The target was a bacterial GNAT family N-acetyltransferase.

Target sequence: MTINFSISKDIDIKQLEELYNDVGWSAYTQDLEVLKQAILQSLDVITVWNDDKLVGLIRAIGDGLTIVYIQDILVLNAYQNKGIASELLQRILNKYKNVRQKVLLTEEASDVRYFYEKNGFESCDKGLLVAFAKMN

Starting binder: ESKEERIKRRVEEWARENGFDPDDDDPVIIGPIEQDDDDPNYFLVPVIVLEGDGDGDDDDYEEYNFDLYIDLNQ

All structures here were computed, and every effect on binding comes from a calculated assessment of the interface, not from an experiment.

The first candidate, N18R with E63R, scored far below the starting design and had no reliable bound structure. Binder N18, in the first helix, had rested against target K82 and G83 and hydrogen-bonded to the G83 backbone. Binder E63, in the third strand, had paired its backbone with target M1 and I3. A long, positive arginine may fit poorly beside the target's lysine, though either substitution could have been responsible.

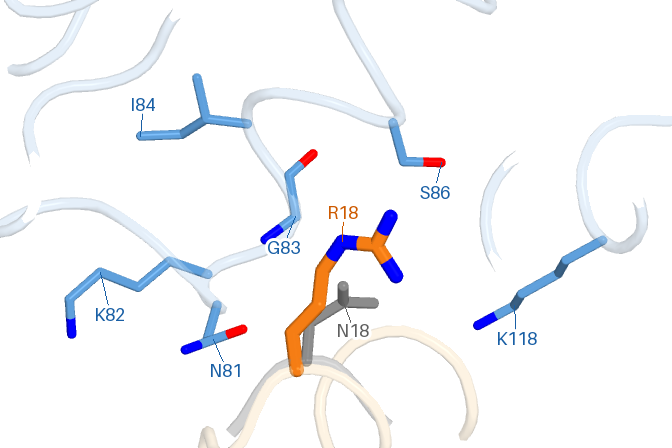
N18R overlaid on the earlier pose near target K82 and G83, with the old side chain gray, the new one orange and target residues blue. Here and below, any dashes link polar atoms that lie close in one sampled model; the text counts only contacts that most of the models share.

E51D with N65G was predicted to bind far more weakly, leaving the binder's placement uncertain. Aspartate shortened the side chain that had formed a salt bridge with target K82. Glycine removed an amide that had hydrogen-bonded to target I3 and N4, and its flexibility may have loosened the paired strand.

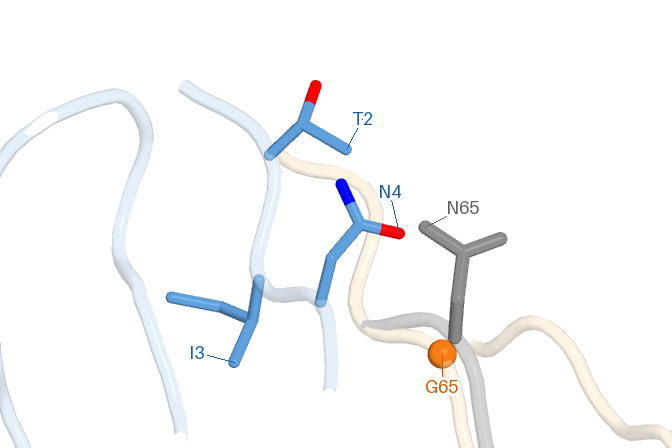
N65G overlaid on the earlier pose beside target T2, I3 and N4.

Predicted binding was sharply reduced by D36N with F66K, and no dependable complex emerged. Binder D36, in a loop, lost the charge behind its salt bridge with target K97. Binder F66 had lain against target F5, I84 and E87, a largely nonpolar patch where burying a lysine would probably be costly.

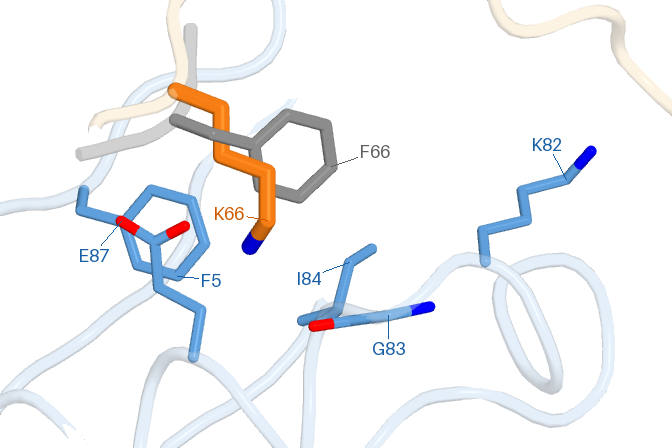
F66K overlaid on the earlier pose near target F5, I84 and E87.

The combination of E63Y and Y64N was predicted to be strongly deleterious. The ring of binder Y64 had contacted target I3 and K82, and a small, polar asparagine could hardly cover the same surface. With no trustworthy model of the complex, the effect of tyrosine beside target T2 remained unclear.

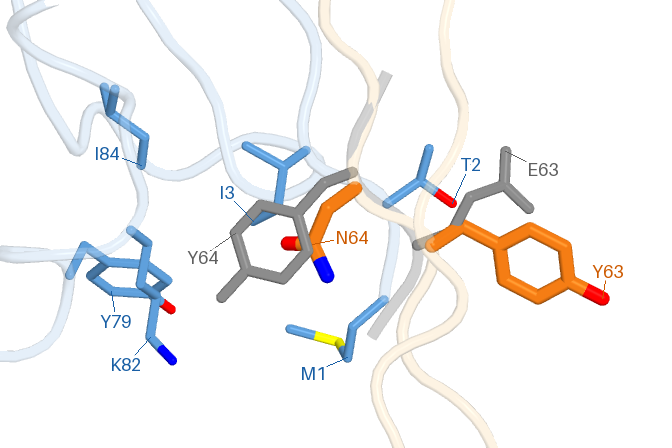
E63Y and Y64N overlaid on the earlier pose near target T2, I3 and K82.

A candidate carrying D36N, Y64W and F66G also scored far below the starting design, without a settled binding mode. It neutralized the partner of target K97, enlarged the ring beside target I3 and removed the one against target F5. The larger ring evidently could not offset the accompanying changes, and may itself have crowded the site.

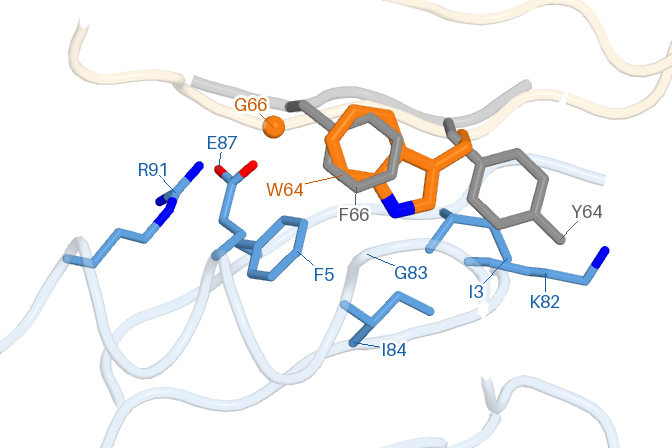
F66G and Y64W overlaid on the earlier pose near target I3, F5 and I84.

E17W, Y42S and E63L together were predicted to diminish binding greatly, and the complex could not be modelled with confidence. Tryptophan could not reproduce the salt bridge from binder E17 to target K118. Serine was probably too short to reach target N94, which binder Y42 had hydrogen-bonded from the second strand. Leucine's contribution at 63 was unresolved.

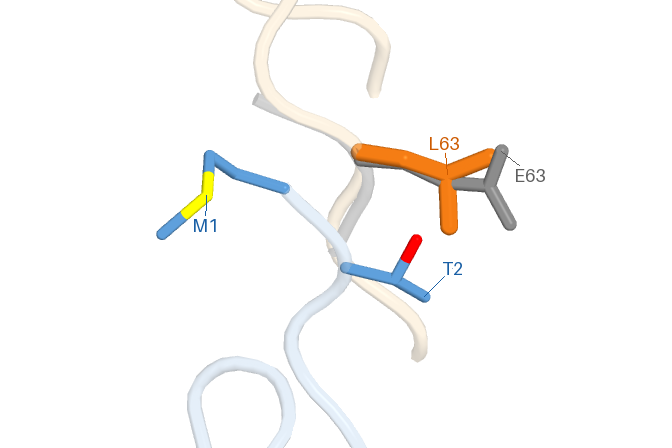
E63L overlaid on the earlier pose beside target M1 and T2.

With E51L and Y69R, predicted binding fell steeply and the binder found no convincing position. Leucine removed the charge facing target K82. Binder Y69 had lain along target helix residues Q90, R91 and N94, where an arginine might be repelled by R91.

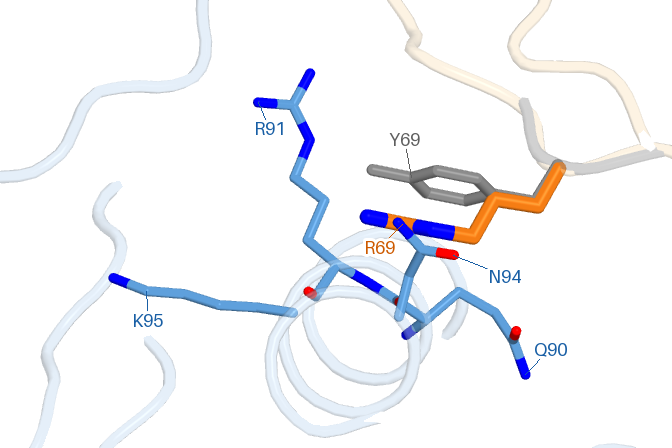
Y69R overlaid on the earlier pose near target Q90, R91 and N94.

The F20W, Y42T and D67Q candidate was predicted to bind much more weakly, again with no reliable placement. It enlarged a loop ring touching target K82, removed the tyrosine that reached target N94, and neutralized the salt-bridge partner of target R91. Binder D67 had also sat near the like-charged target E87, but any relief of that repulsion was apparently insufficient.

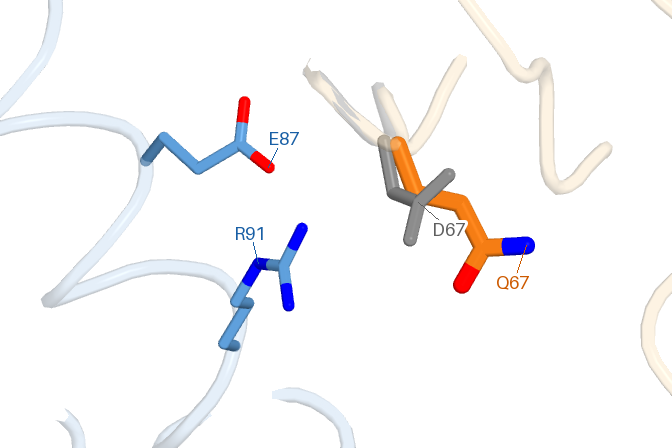
D67Q overlaid on the earlier pose beside target E87 and R91.

E63Q with Y69F scored above the starting design and became the best design so far. Binder Q63 kept the backbone pairing with target M1 and I3 and the contact with T2. Binder F69 still lay against target Q90, R91 and N94, suggesting that the ring mattered there and the hydroxyl was dispensable. The contacts did not explain the gain; binder N65 even lost its side-chain hydrogen bond to the target I3 backbone.

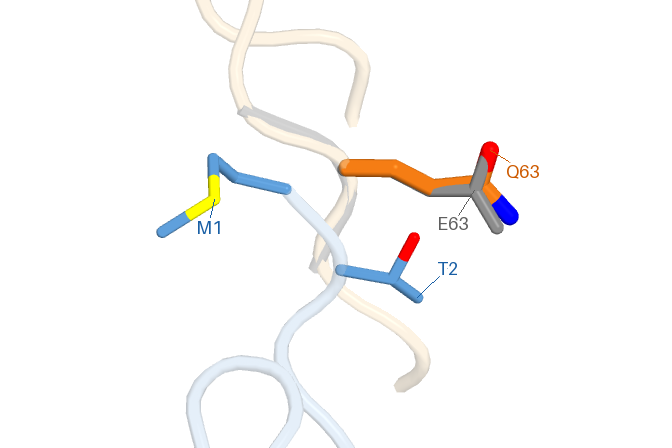
E63Q beside target M1 and T2.

Added to this design, E17A and E51Q reduced predicted binding. Binder E17 had by then only grazed target K118, and alanine made no lasting contact. Binder Q51 replaced the salt bridge to target K82 with a hydrogen bond. Losing that charge pairing was a plausible cause, although the two substitutions were not separated.

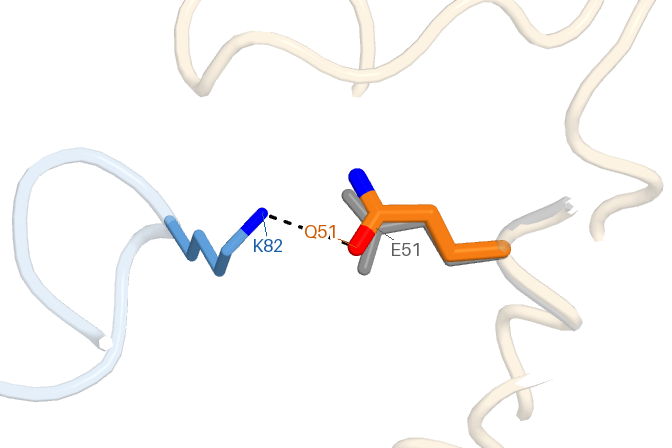
E51Q beside target K82.

E17Y, Y64M and F66M were jointly predicted to be highly deleterious, yielding no credible complex. Position 17 had offered little contact to lose. The methionines, however, replaced rings against target I3, K82, F5 and E87, hinting that flexible nonpolar chains were poor stand-ins for flat aromatic ones.

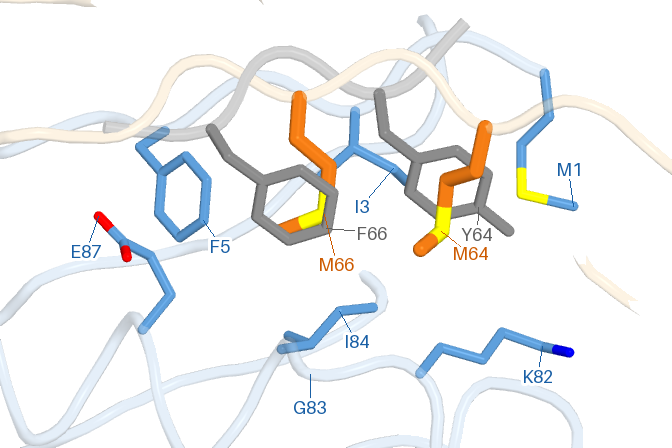
F66M and Y64M near target I3, F5, K82 and E87.

N65A with D67E scored far below the best design so far, and its bound structure was uncertain. Alanine could not make the hydrogen bond from binder N65 to target N4. Glutamate retained the charge facing target R91, making the loss of asparagine the likelier cause.

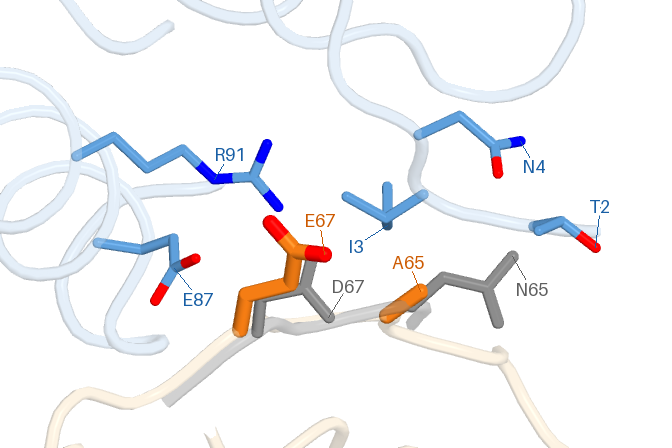
N65A and D67E near target N4, E87 and R91.

Predicted binding was greatly reduced for E62W with Y64D, which lacked a well-defined position on the target. Binder E62 had only brushed target M1, I3 and N50, and tryptophan may have been too bulky there. Aspartate at 64 put a charge where a ring had covered the nonpolar target I3.

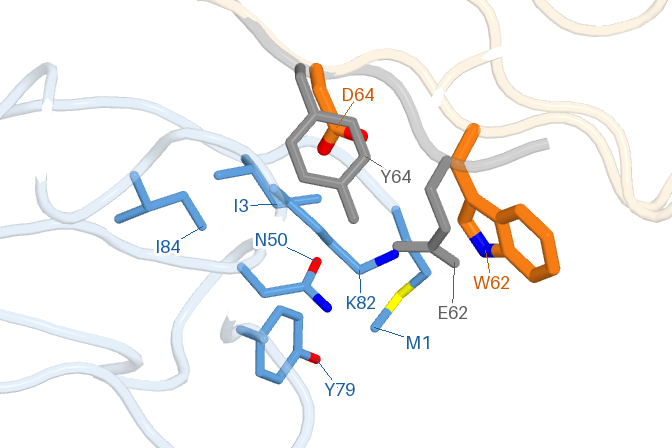
Y64D and E62W overlaid on the earlier pose near target M1, I3 and K82.

N18H and L68N were predicted to diminish binding severely, with no dependable model of the complex. Histidine may not have matched the hydrogen-bond geometry of binder N18 at target G83. Binder L68 had scarcely contacted target E87, so any harm from replacing it might have come through the binder's own fold.

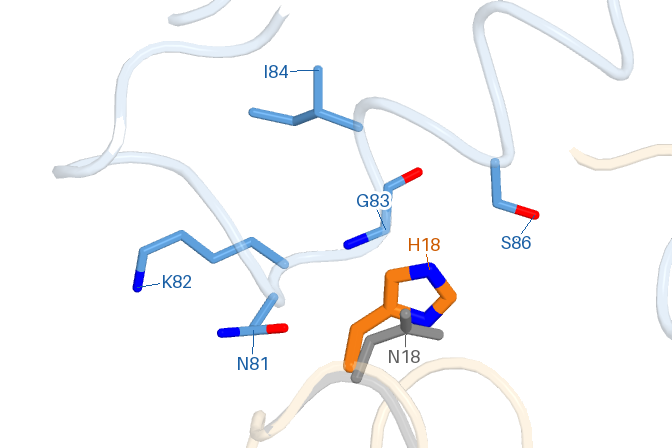
N18H overlaid on the earlier pose near target K82 and G83.

F20Y with D67E was predicted to bind more tightly, and both were carried forward. Binder Y20 stayed against target K82 and added a hydrogen bond to its backbone, a plausible source of the gain. Binder E67 preserved the salt bridge with target R91 and its own backbone hydrogen bond to target E87, while binder F66 regained contact with target I84. That glutamate was accommodated here pointed further to N65A in the earlier pairing.

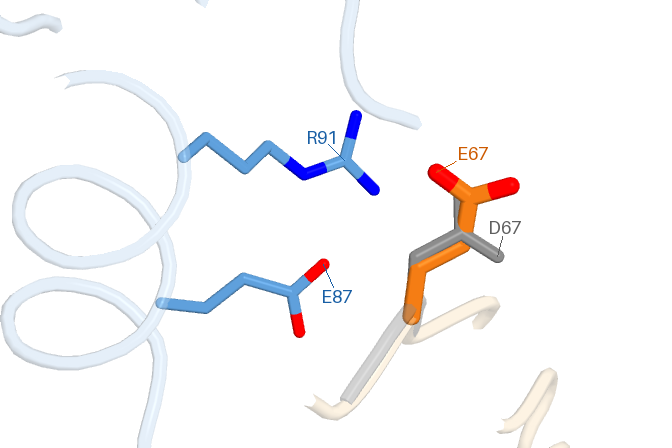
D67E beside target E87 and R91.

The Y20E and Y64F candidate scored far below this new best design and could not be placed reliably. Glutamate removed the ring and hydroxyl that had engaged target K82, and a complementary charge evidently did not rescue the pair. Phenylalanine removed only the hydroxyl at 64, but its separate cost was unknown.

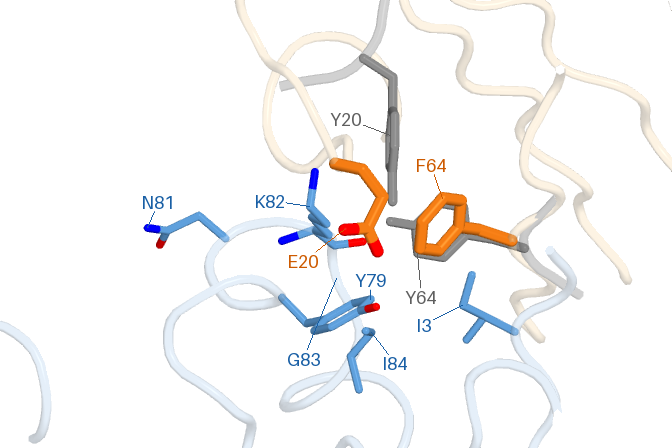
Y64F and Y20E overlaid on the earlier pose near target I3 and K82.

G19N, P32D and E62V improved predicted binding and were all retained. Binder N19 hydrogen-bonded to the backbone of target N81, where glycine had made no steady contact. Binder V62 settled against target M1 and I3, nonpolar neighbors that probably suited it better than they had glutamate. Binder position 32 stayed clear of the target, and binder N65 lost some packing against target N4 but kept the hydrogen bond.

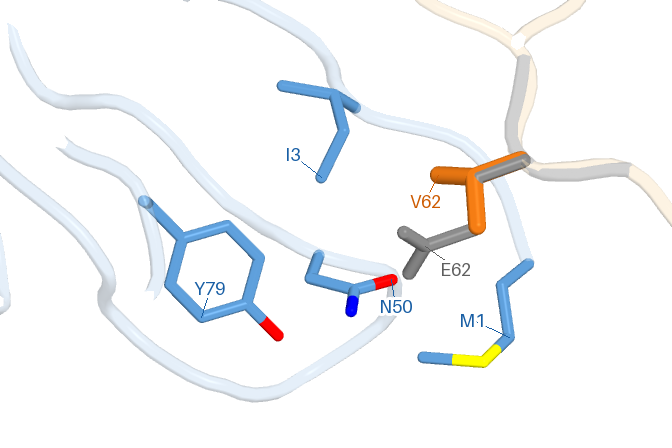
E62V near target M1, I3, N50 and Y79.

P22I, D24G and N73A together were predicted to be essentially neutral and were not kept. None of these binder loop positions contacted the target consistently, before or after substitution.

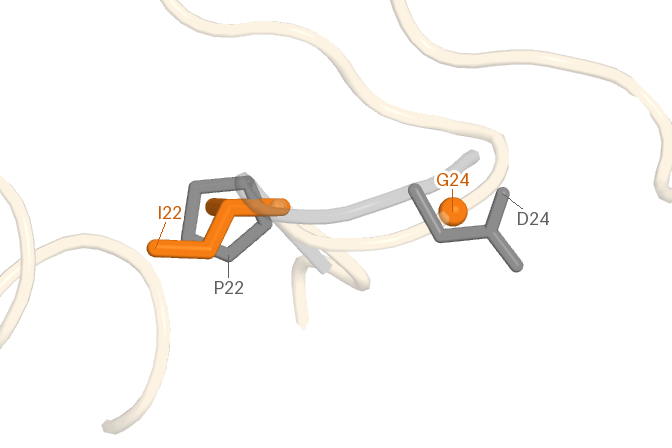
P22I and D24G, with no target residue close enough to be drawn.

The best design overall carried G19N, F20Y, P32D, E62V, E63Q, D67E and Y69F. It scored far above the starting design, and its interface was modelled with confidence.

Final binder: ESKEERIKRRVEEWARENNYDPDDDDPVIIGDIEQDDDDPNYFLVPVIVLEGDGDGDDDDYVQYNFELFIDLNQ

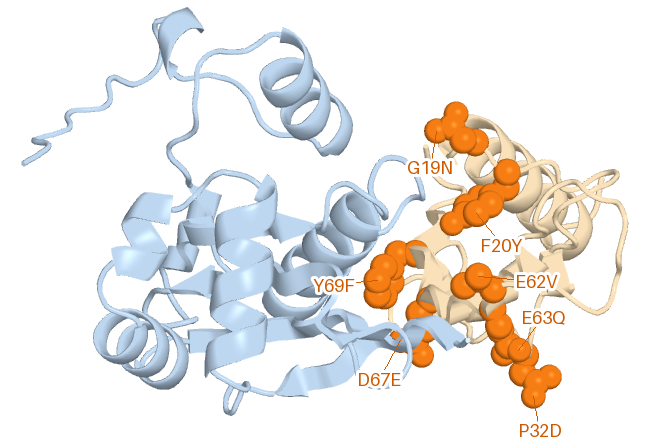
The whole final complex, with the target pale blue, the binder pale orange and side chains that differ from the start as orange spheres.

The predictions favored a binder whose third strand paired with target M1 and I3 through the backbones of binder Q63 and N65. Along that strand, they favored a compact nonpolar residue at 62, tyrosine at 64 against target I3 and K82, and asparagine at 65 for target N4. Phenylalanine suited 66, against target F5 and I84, and 69, along the target helix, while an acid at 67 complemented target R91.

Around target N81 to G83, the preferred binder residues were asparagines at 18 and 19 and tyrosine at 20, all hydrogen-bonding to the target backbone, with glutamate at 51 pairing with target K82. Binder E17, D36 and Y42 supplied further polar contacts to target K118, K97 and N94.

The predictions disfavored candidates that removed the interface rings, neutralized the salt-bridging acids, shortened binder N65 or placed arginine near the target's positive side chains. Because substitutions always came in groups, these preferences remained inferences about individual positions. The gains came from keeping the existing contacts largely intact and adding well-matched ones at their edges.